# Swapping residues in a nanobody against a CBS domain-containing protein

The target was a CBS domain-containing protein from Methanomassiliicoccales.

Target sequence: MQEMMEEDETPKVKAFMRGDPPRLPSDGSLEDVLNEMTEKNSSLVLVMDGDELLGMVGDNDIGRLVAKGVNLKEAKMMDFIAACMLTGNQPCVQIRDEDTILNALRVMDLSNATSLVVVDKNDKVVGTISVLDALRGWKEKV

Starting nanobody, numbered sequentially along the chain: QVQLQESGGGLVQPGGSLRLSCAASGTDLGRHSVGWYRQAPGKERELVASIIGRSRTNYAESVEGRFTISRDNVKNTLYLQMNSLKPEDTAMYYCRDNFYDSWGQGTQVTVSS

A model of the two together, with the target as the first chain:
Amino acid sequence: MQEMMEEDETPKVKAFMRGDPPRLPSDGSLEDVLNEMTEKNSSLVLVMDGDELLGMVGDNDIGRLVAKGVNLKEAKMMDFIAACMLTGNQPCVQIRDEDTILNALRVMDLSNATSLVVVDKNDKVVGTISVLDALRGWKEKV
Amino acid sequence: QVQLQESGGGLVQPGGSLRLSCAASGTDLGRHSVGWYRQAPGKERELVASIIGRSRTNYAESVEGRFTISRDNVKNTLYLQMNSLKPEDTAMYYCRDNFYDSWGQGTQVTVSS
Repeated sequence: MQEMMEEDETPKVKAFMRGDPPRLPSDGSLEDVLNEMTEKNSSLVLVMDGDELLGMVGDNDIGRLVAKGVNLKEAKMMDFIAACMLTGNQPCVQIRDEDTILNALRVMDLSNATSLVVVDKNDKVVGTISVLDALRGWKEKV
Repeated sequence: QVQLQESGGGLVQPGGSLRLSCAASGTDLGRHSVGWYRQAPGKERELVASIIGRSRTNYAESVEGRFTISRDNVKNTLYLQMNSLKPEDTAMYYCRDNFYDSWGQGTQVTVSS
């Protein structure tokens, strides 16, 4: 059994990522986001205008706002997103599906993020990966 | 932690101009919906101007055409350019990062002849 993995032997993100994250139109509330998260068991929701990604909301973001007493039913989704795009000058916190779980952990550490959007070679969102998803992959390899 | 610090307030005559700044640390204002609010004595805090998402701006009807909100992502600073100031604009002005629901301490604007 190997206690430490070499970089090139580390499992790929796509092997441990969760599937395509839920998407919501931008004209709703944070309550809509939380309902979608809980129904789909997802830590991230993508916020869309048609086919355009405007940004995302994470479960930790909603948790912080609840703890501050924000009323999610009255909270407009667009007031509280982390704005980003898959390409261009304001990228989402993201990782390639062919990248390693170790690099996913590095990106999450550097970005203070608990989840990443996973993209394929065509810059299409194909999943999400959390710290625990990546650690599950690390544990299974050792 | 998120810190927001407003500056640029002061005493100005009617018809004058001021530029407010809100310097931020511990947050990235360029990724968040942000805004300027004001509170006059004896009144409720009200929205003055906001940037929602990447670039959508909104203004209170009372300031539209006179005030301009902008931000500088390199300096991580939100601005409010206030032109054609009126006595009714007298208030404490606050910067907000909506994503964190975080507020600055405020800067006083006083418009008086």

All structures, and all gains, losses and ties in binding, were computed rather than measured.

## Trial 1: G30Y+F99D

With G30Y+F99D, binding was expected to fall far below that of the starting design, the first running best. The binder's Gly30, in CDR1, had made a backbone hydrogen bond to the target's Gln90. Its Phe99, in CDR3, had rested against the target's Asp61, Arg64, Ile81 and Ala82. The variant could not be placed reliably. Burying a carboxylate near Asp61 could have been costly, but so could the bulk of tyrosine.

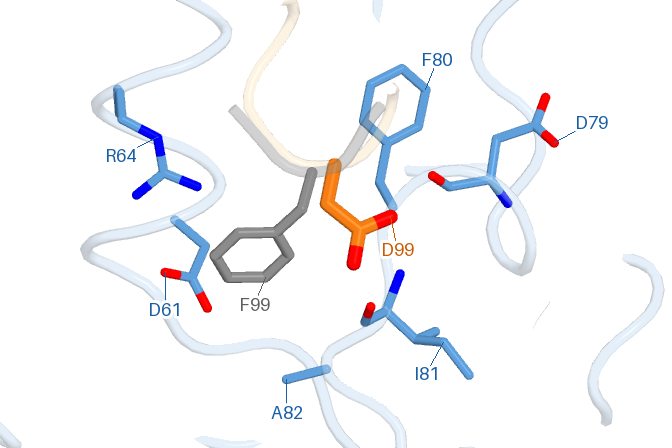
F99D laid onto the earlier design's pose near target Asp61, Arg64, Ile81 and Ala82, with the old side chain gray, the new one orange and target residues blue. Here and below, any dashes link polar atoms that lie close in one sampled model; a bond that most other predictions lack is treated as absent in the text.

## Trial 2: R54K

For the R54K variant, the predicted verdict was a weaker binder. In CDR2, Arg54 had formed a salt bridge with the target's Glu52, hydrogen-bonded to its Cys84 backbone and leaned on its Met85. Lysine kept only the Met85 contact. It probably brought a charge to the interface without finding a partner to compensate for the water it displaced.

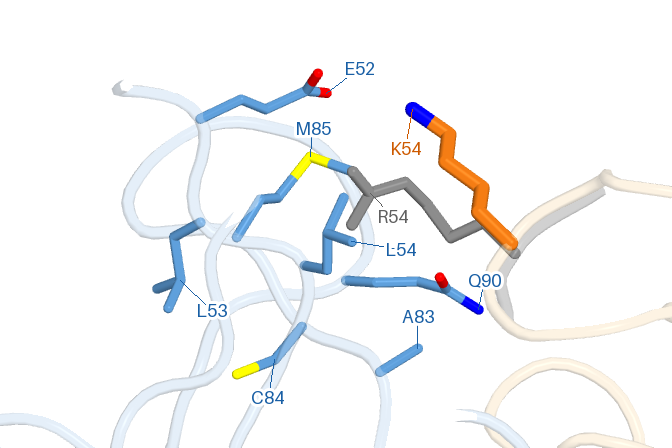
R54K beside target Glu52, Cys84 and Met85.

## Trial 3: H32N

The swap H32N was predicted to destabilize binding. His32, in CDR1, had only grazed the target's Ile81, and asparagine brushed Ile81 and Ala82. Other binder residues even gained contacts, including Arg31 with the target's Ala82 and Ile52 with its Asp79, so the contacts did not explain the decline.

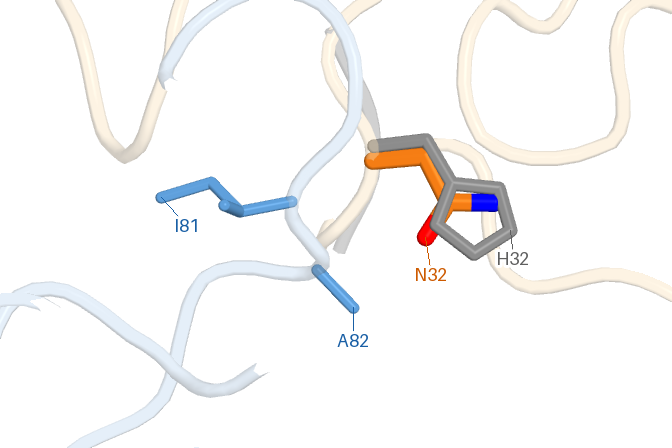
H32N beside target Ile81 and Ala82.

## Trial 4: R31V+S33K

Once R31V+S33K was introduced, expected binding dropped sharply relative to the running best. In CDR1, Arg31 had hydrogen-bonded to the backbones of the target's Ala83 and Pro91 and lain against Gln90. Ser33 had bonded to the target's Met78 backbone while touching Asp79. No dependable pose emerged. Valine has no polar side chain and lysine is much longer than serine, so either might have disrupted these bonds.

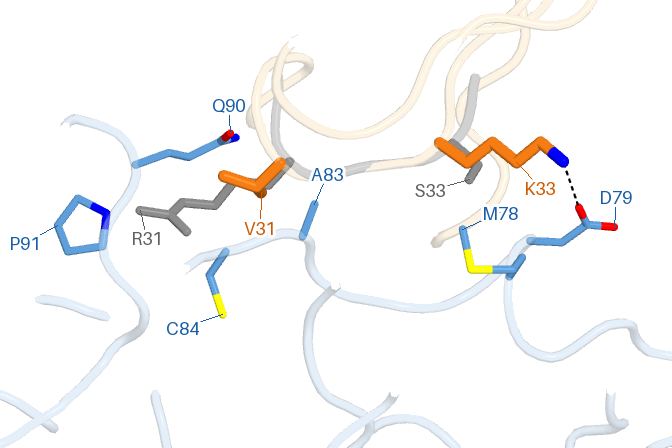
R31V+S33K near target Met78, Asp79, Ala83, Gln90 and Pro91.

## Trial 5: R31H+D101T

The R31H+D101T variant was predicted to be an improved binder and became the running best. His31 gave up the bond to the target's Pro91 but kept both kinds of hydrogen bond to Ala83 and the contact with Gln90. In CDR3, Asp101 had sat against the target's Lys68 and Val70, with a backbone bond to Lys68. Threonine only skimmed those two, Leu65 and Phe80.

The binder's Arg54 also gained a bond to the target's Leu53 backbone and contact with Gln90. That adjustment may have helped, but neither swap could be credited alone.

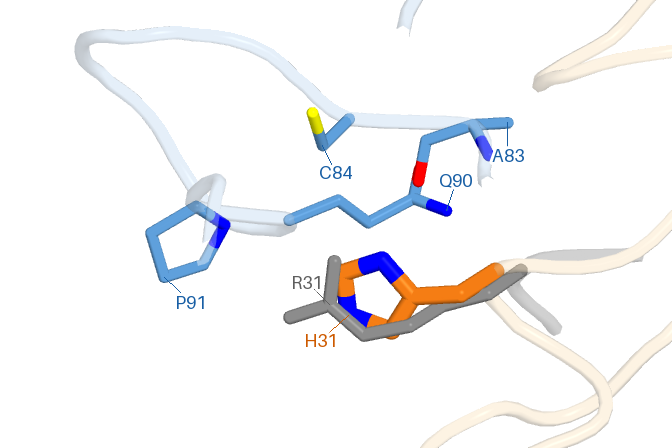
R31H beside target Ala83, Cys84, Gln90 and Pro91.

## Trial 6: S33M+I52K

The pair S33M+I52K was computed to be strongly destabilizing for binding. Both original residues had met the target's Met78, Ser33 through a hydrogen bond and Ile52, in CDR2, through nonpolar contact. The variant's placement was uncertain. Methionine removed the hydroxyl and lysine replaced a hydrocarbon with a charge, so either could have spoiled this patch.

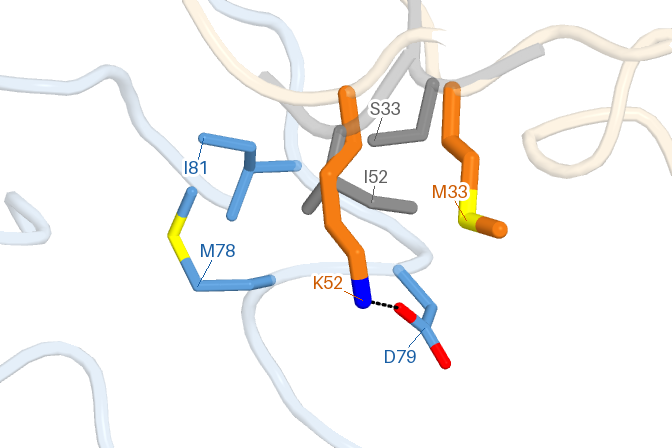
S33M+I52K near target Met78, Asp79 and Ile81.

## Trial 7: G30H+S33Y

With G30H+S33Y, binding was expected to decrease greatly from the running best. The binder's Gly30 and Ser33 had bonded to the target's Gln90 and Met78 backbone, respectively, and the variant gave no trustworthy complex. Both swaps put rings in place of very small residues, which suggested crowding at one site or both.

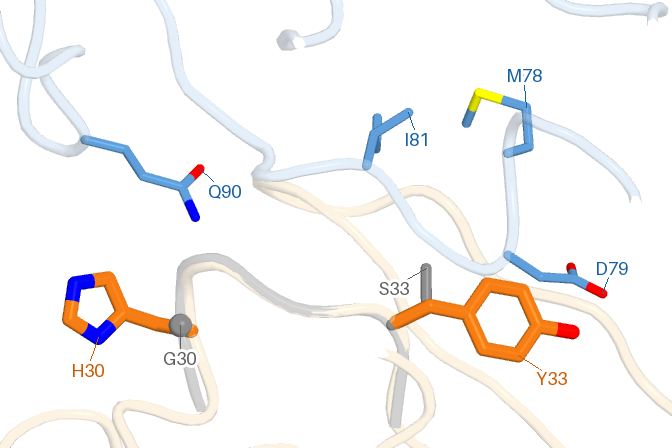
G30H+S33Y near target Met78, Asp79, Ile81 and Gln90.

## Trial 8: I52P

For I52P, the prediction was a severely impaired binder. Ile52 had nestled against the target's Met78, and this swap alone left the binder without a convincing pose. Proline has less reach, lacks a backbone NH and restricts the chain, so it may have distorted CDR2 as well as giving up that contact.

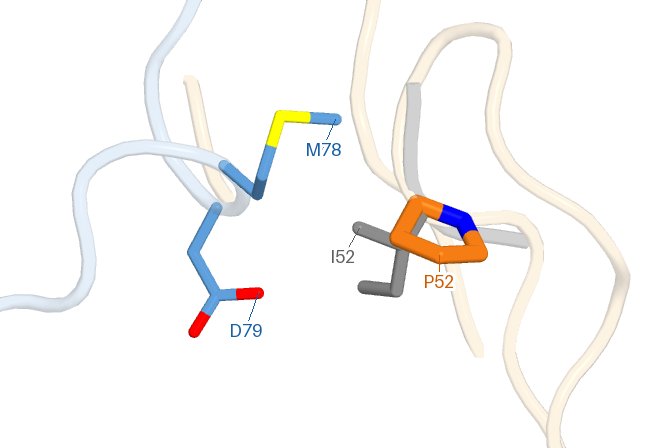
I52P near target Met78 and Asp79.

## Trial 9: S33R+F99W

The change S33R+F99W was modelled as highly destabilizing for binding. Ser33 had fitted beside the target's Met78 and Asp79, and Phe99 between its Asp61, Arg64, Ile81 and Ala82. The enlarged pair could not be positioned with confidence. Every longer residue tried at position 33 had now accompanied a lost pose, hinting at limited room, although each had come with a second swap.

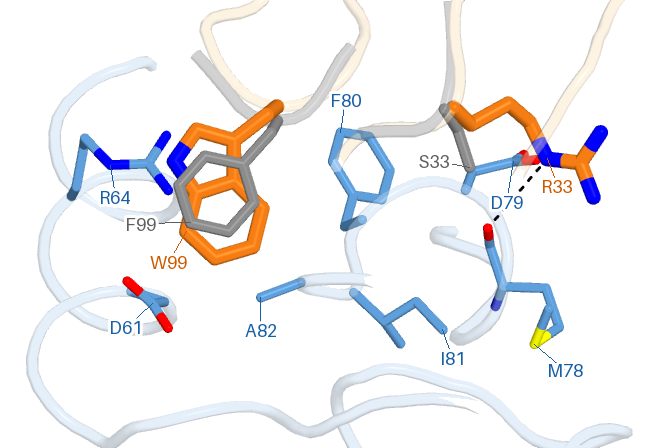
S33R+F99W near target Asp61, Arg64, Met78, Asp79, Ile81 and Ala82.

## Trial 10: H31V

Once H31V was made, binding was expected to lie far below the running best. Valine preserved the backbone-to-backbone bond with the target's Ala83, but lost histidine's side-chain bond to that residue and its contact with Gln90. The binder's Arg54 also lost its hold on the target's Leu54 backbone and Gln90. A short, branched, nonpolar residue apparently suited this loop poorly, and valine may have been enough to explain trial 4.

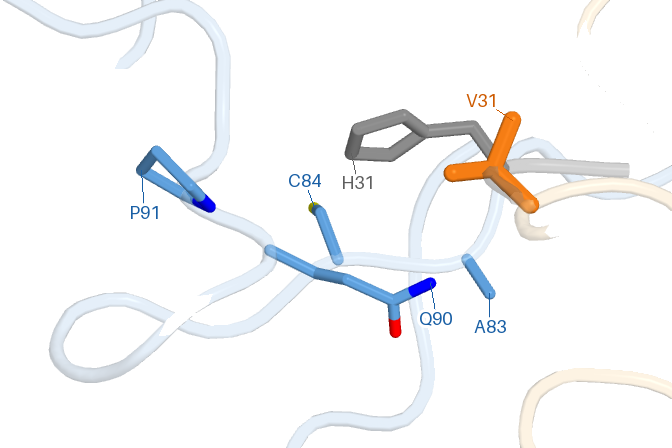
H31V beside target Ala83, Cys84, Gln90 and Pro91.

## Trial 11: G30A+N98K

The G30A+N98K variant came out as a better binder in the prediction, and both swaps were carried forward. Ala30 kept glycine's backbone bond to the target's Gln90. In CDR3, Asn98 had made only glancing contact with the target's Asp79 and Phe80, whereas lysine lay along Asp79 and formed a salt bridge with it. The binder's Phe99 also gained contact with Phe80. The charge pair was a plausible source of the gain, though this trial could not separate the swaps.

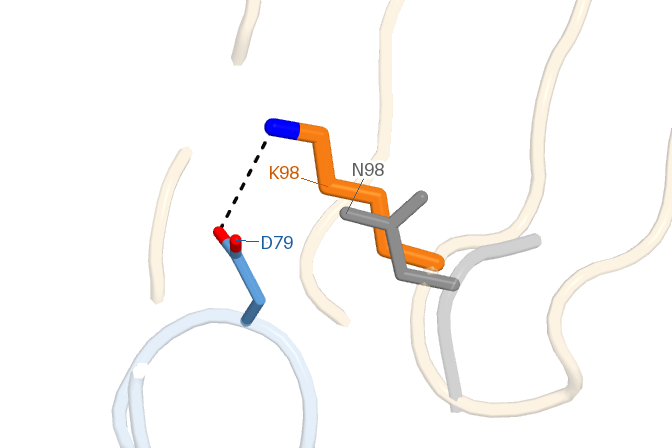
N98K beside target Asp79.

## Trial 12: H31S+R54K

The pair H31S+R54K was predicted to be destabilizing for binding. Ser31 retained the backbone bond to the target's Ala83 but lost the contact that histidine by then made with Cys84. Arg54 had engaged the target's Glu52, the backbones of Leu53, Leu54 and Cys84, and the neighboring loop surface. Lysine merely brushed Ala83, Met85 and Gln90. This echoed trial 2 and left serine's own effect unresolved.

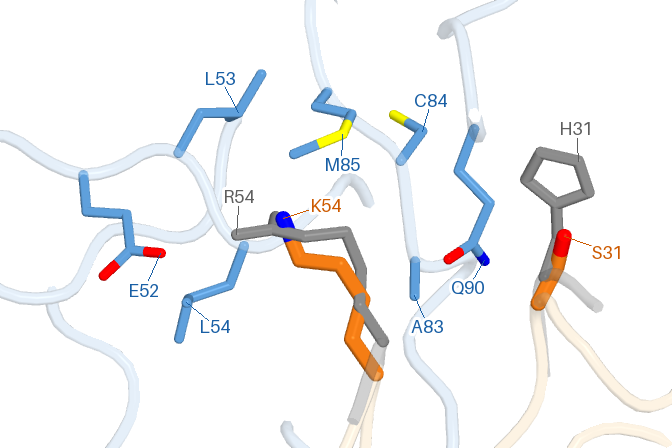
H31S+R54K near target Glu52, Ala83, Cys84, Met85 and Gln90.

## Trial 13: A30G

With the reversal A30G, binding was expected to stay about level with the running best, which retained alanine. Both residues made the same backbone bond to the target's Gln90, so the methyl group seemed to add little. Because this variant still carried Lys98, it pointed to N98K as the useful swap in trial 11.

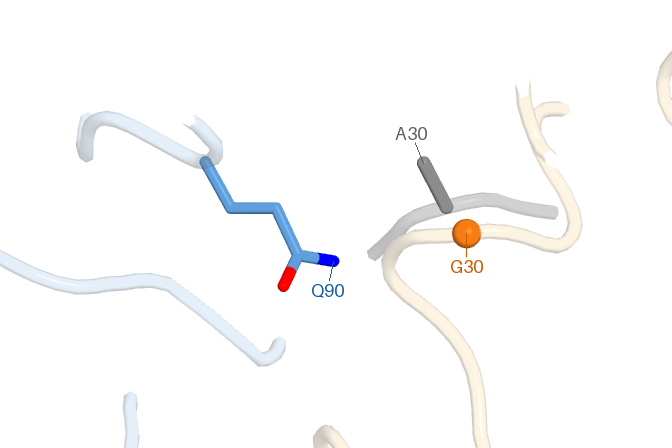
A30G beside target Gln90.

## Trial 14: H31I+Y100M

For H31I+Y100M, the computed verdict was a much poorer binder. His31 had met the target's Ala83 and Cys84, while Tyr100, in CDR3, had rested on its Arg64 and made a backbone bond to Lys68. No reliable arrangement was found. Isoleucine shares valine's branching and nonpolar character, so it may have caused the same trouble, but losing the aromatic ring beside Arg64 could also have mattered.

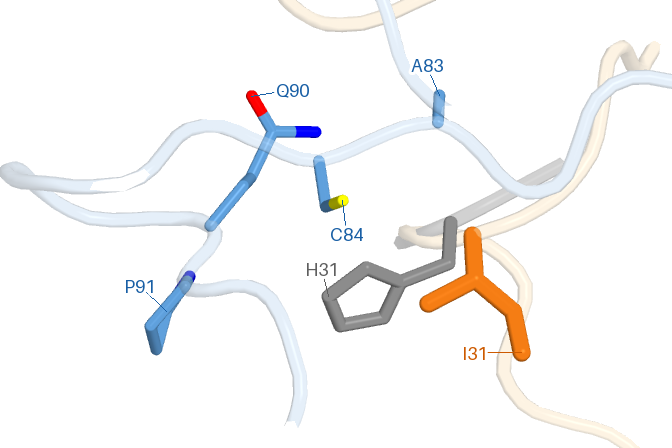
H31I laid onto the earlier design's pose near target Ala83, Cys84, Gln90 and Pro91.

## Trial 15: F99Y

The swap F99Y was predicted to be roughly neutral for binding and was not kept. Tyrosine preserved the ring's contacts with the target's Asp61, Arg64, Phe80, Ile81 and Ala82, along with the backbone bond to Arg64, and added a hydrogen bond to Asp61. The binder's His31 traded its Cys84 contact for a side-chain bond to Ala83. Tyrosine's new bond may only have repaid the cost of taking a hydroxyl out of water.

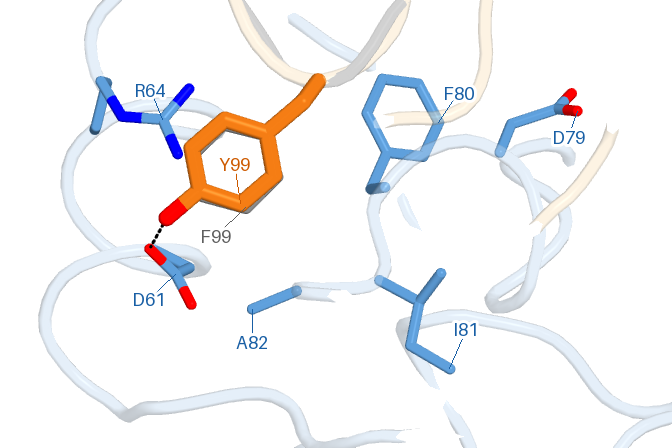
F99Y among target Asp61, Arg64, Phe80, Ile81 and Ala82.

## Trial 16: R54L

Once R54L was introduced, binding was expected to increase, making this the running best. Leucine gave up arginine's salt bridge to the target's Glu52, its backbone-directed hydrogen bonds and its contact with the target's Leu54, but stayed against Ala83, Cys84, Met85 and Gln90. The binder's His31 again exchanged Cys84 contact for a bond to Ala83. Leucine probably covered this largely nonpolar patch without the cost of burying a charge, which arginine had offset with polar bonds and lysine had not.

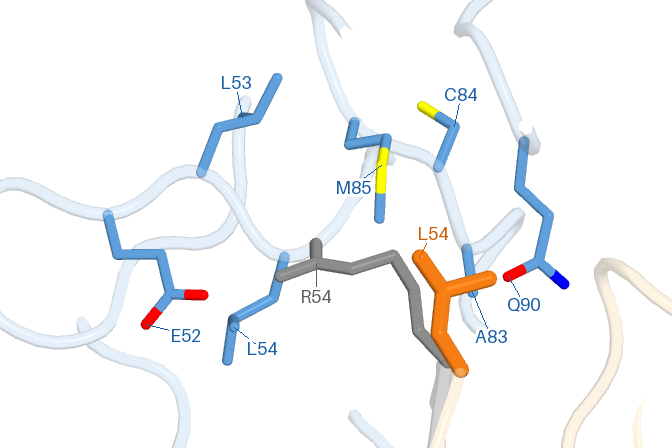
R54L near target Glu52, Ala83, Cys84, Met85 and Gln90.

## The overall best design

The best design carried G30A+R31H+R54L+N98K+D101T. It was predicted to bind far better than the start, with a confidently modelled interface.

Final sequence: QVQLQESGGGLVQPGGSLRLSCAASGTDLAHHSVGWYRQAPGKERELVASIIGLSRTNYAESVEGRFTISRDNVKNTLYLQMNSLKPEDTAMYYCRDKFYTSWGQGTQVTVSS

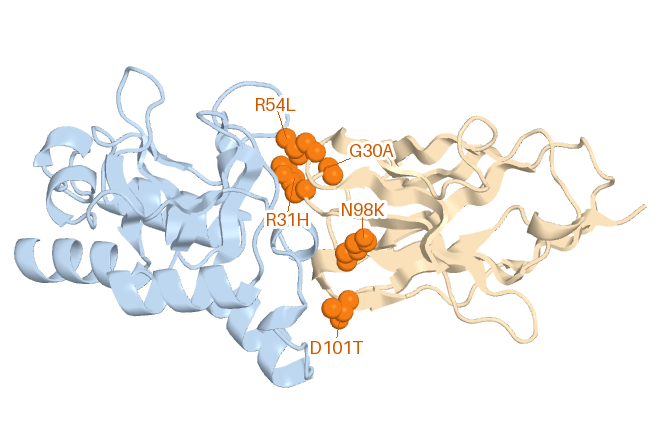
The final complex, with the target pale blue, the binder pale orange and the side chains that differ from the start as orange spheres.

## What this target wants

In CDR1, the predictions favored glycine or alanine at position 30, bonding through the backbone to the target's Gln90, and histidine at 31, bonding to its Ala83. They supported keeping His32, and the small, polar Ser33 beside the target's Met78 and Asp79.

In CDR2, they favored nonpolar side chains: Ile52 against the target's Met78, and leucine at 54 against its Ala83, Cys84, Met85 and Gln90.

In CDR3, they favored Lys98 paired with the target's Asp79, and phenylalanine or tyrosine at 99 among its Asp61, Arg64, Phe80, Ile81 and Ala82. Tyr100 remained against Arg64, and Thr101 ended up hydrogen-bonded to Lys68, though neither position was tested alone.

Single swaps argued against valine at 31, asparagine at 32, proline at 52 and lysine at 54. Paired swaps cast less certain doubt on rings at 30, isoleucine at 31, long or bulky residues at 33, lysine at 52, aspartate or tryptophan at 99, and methionine at 100.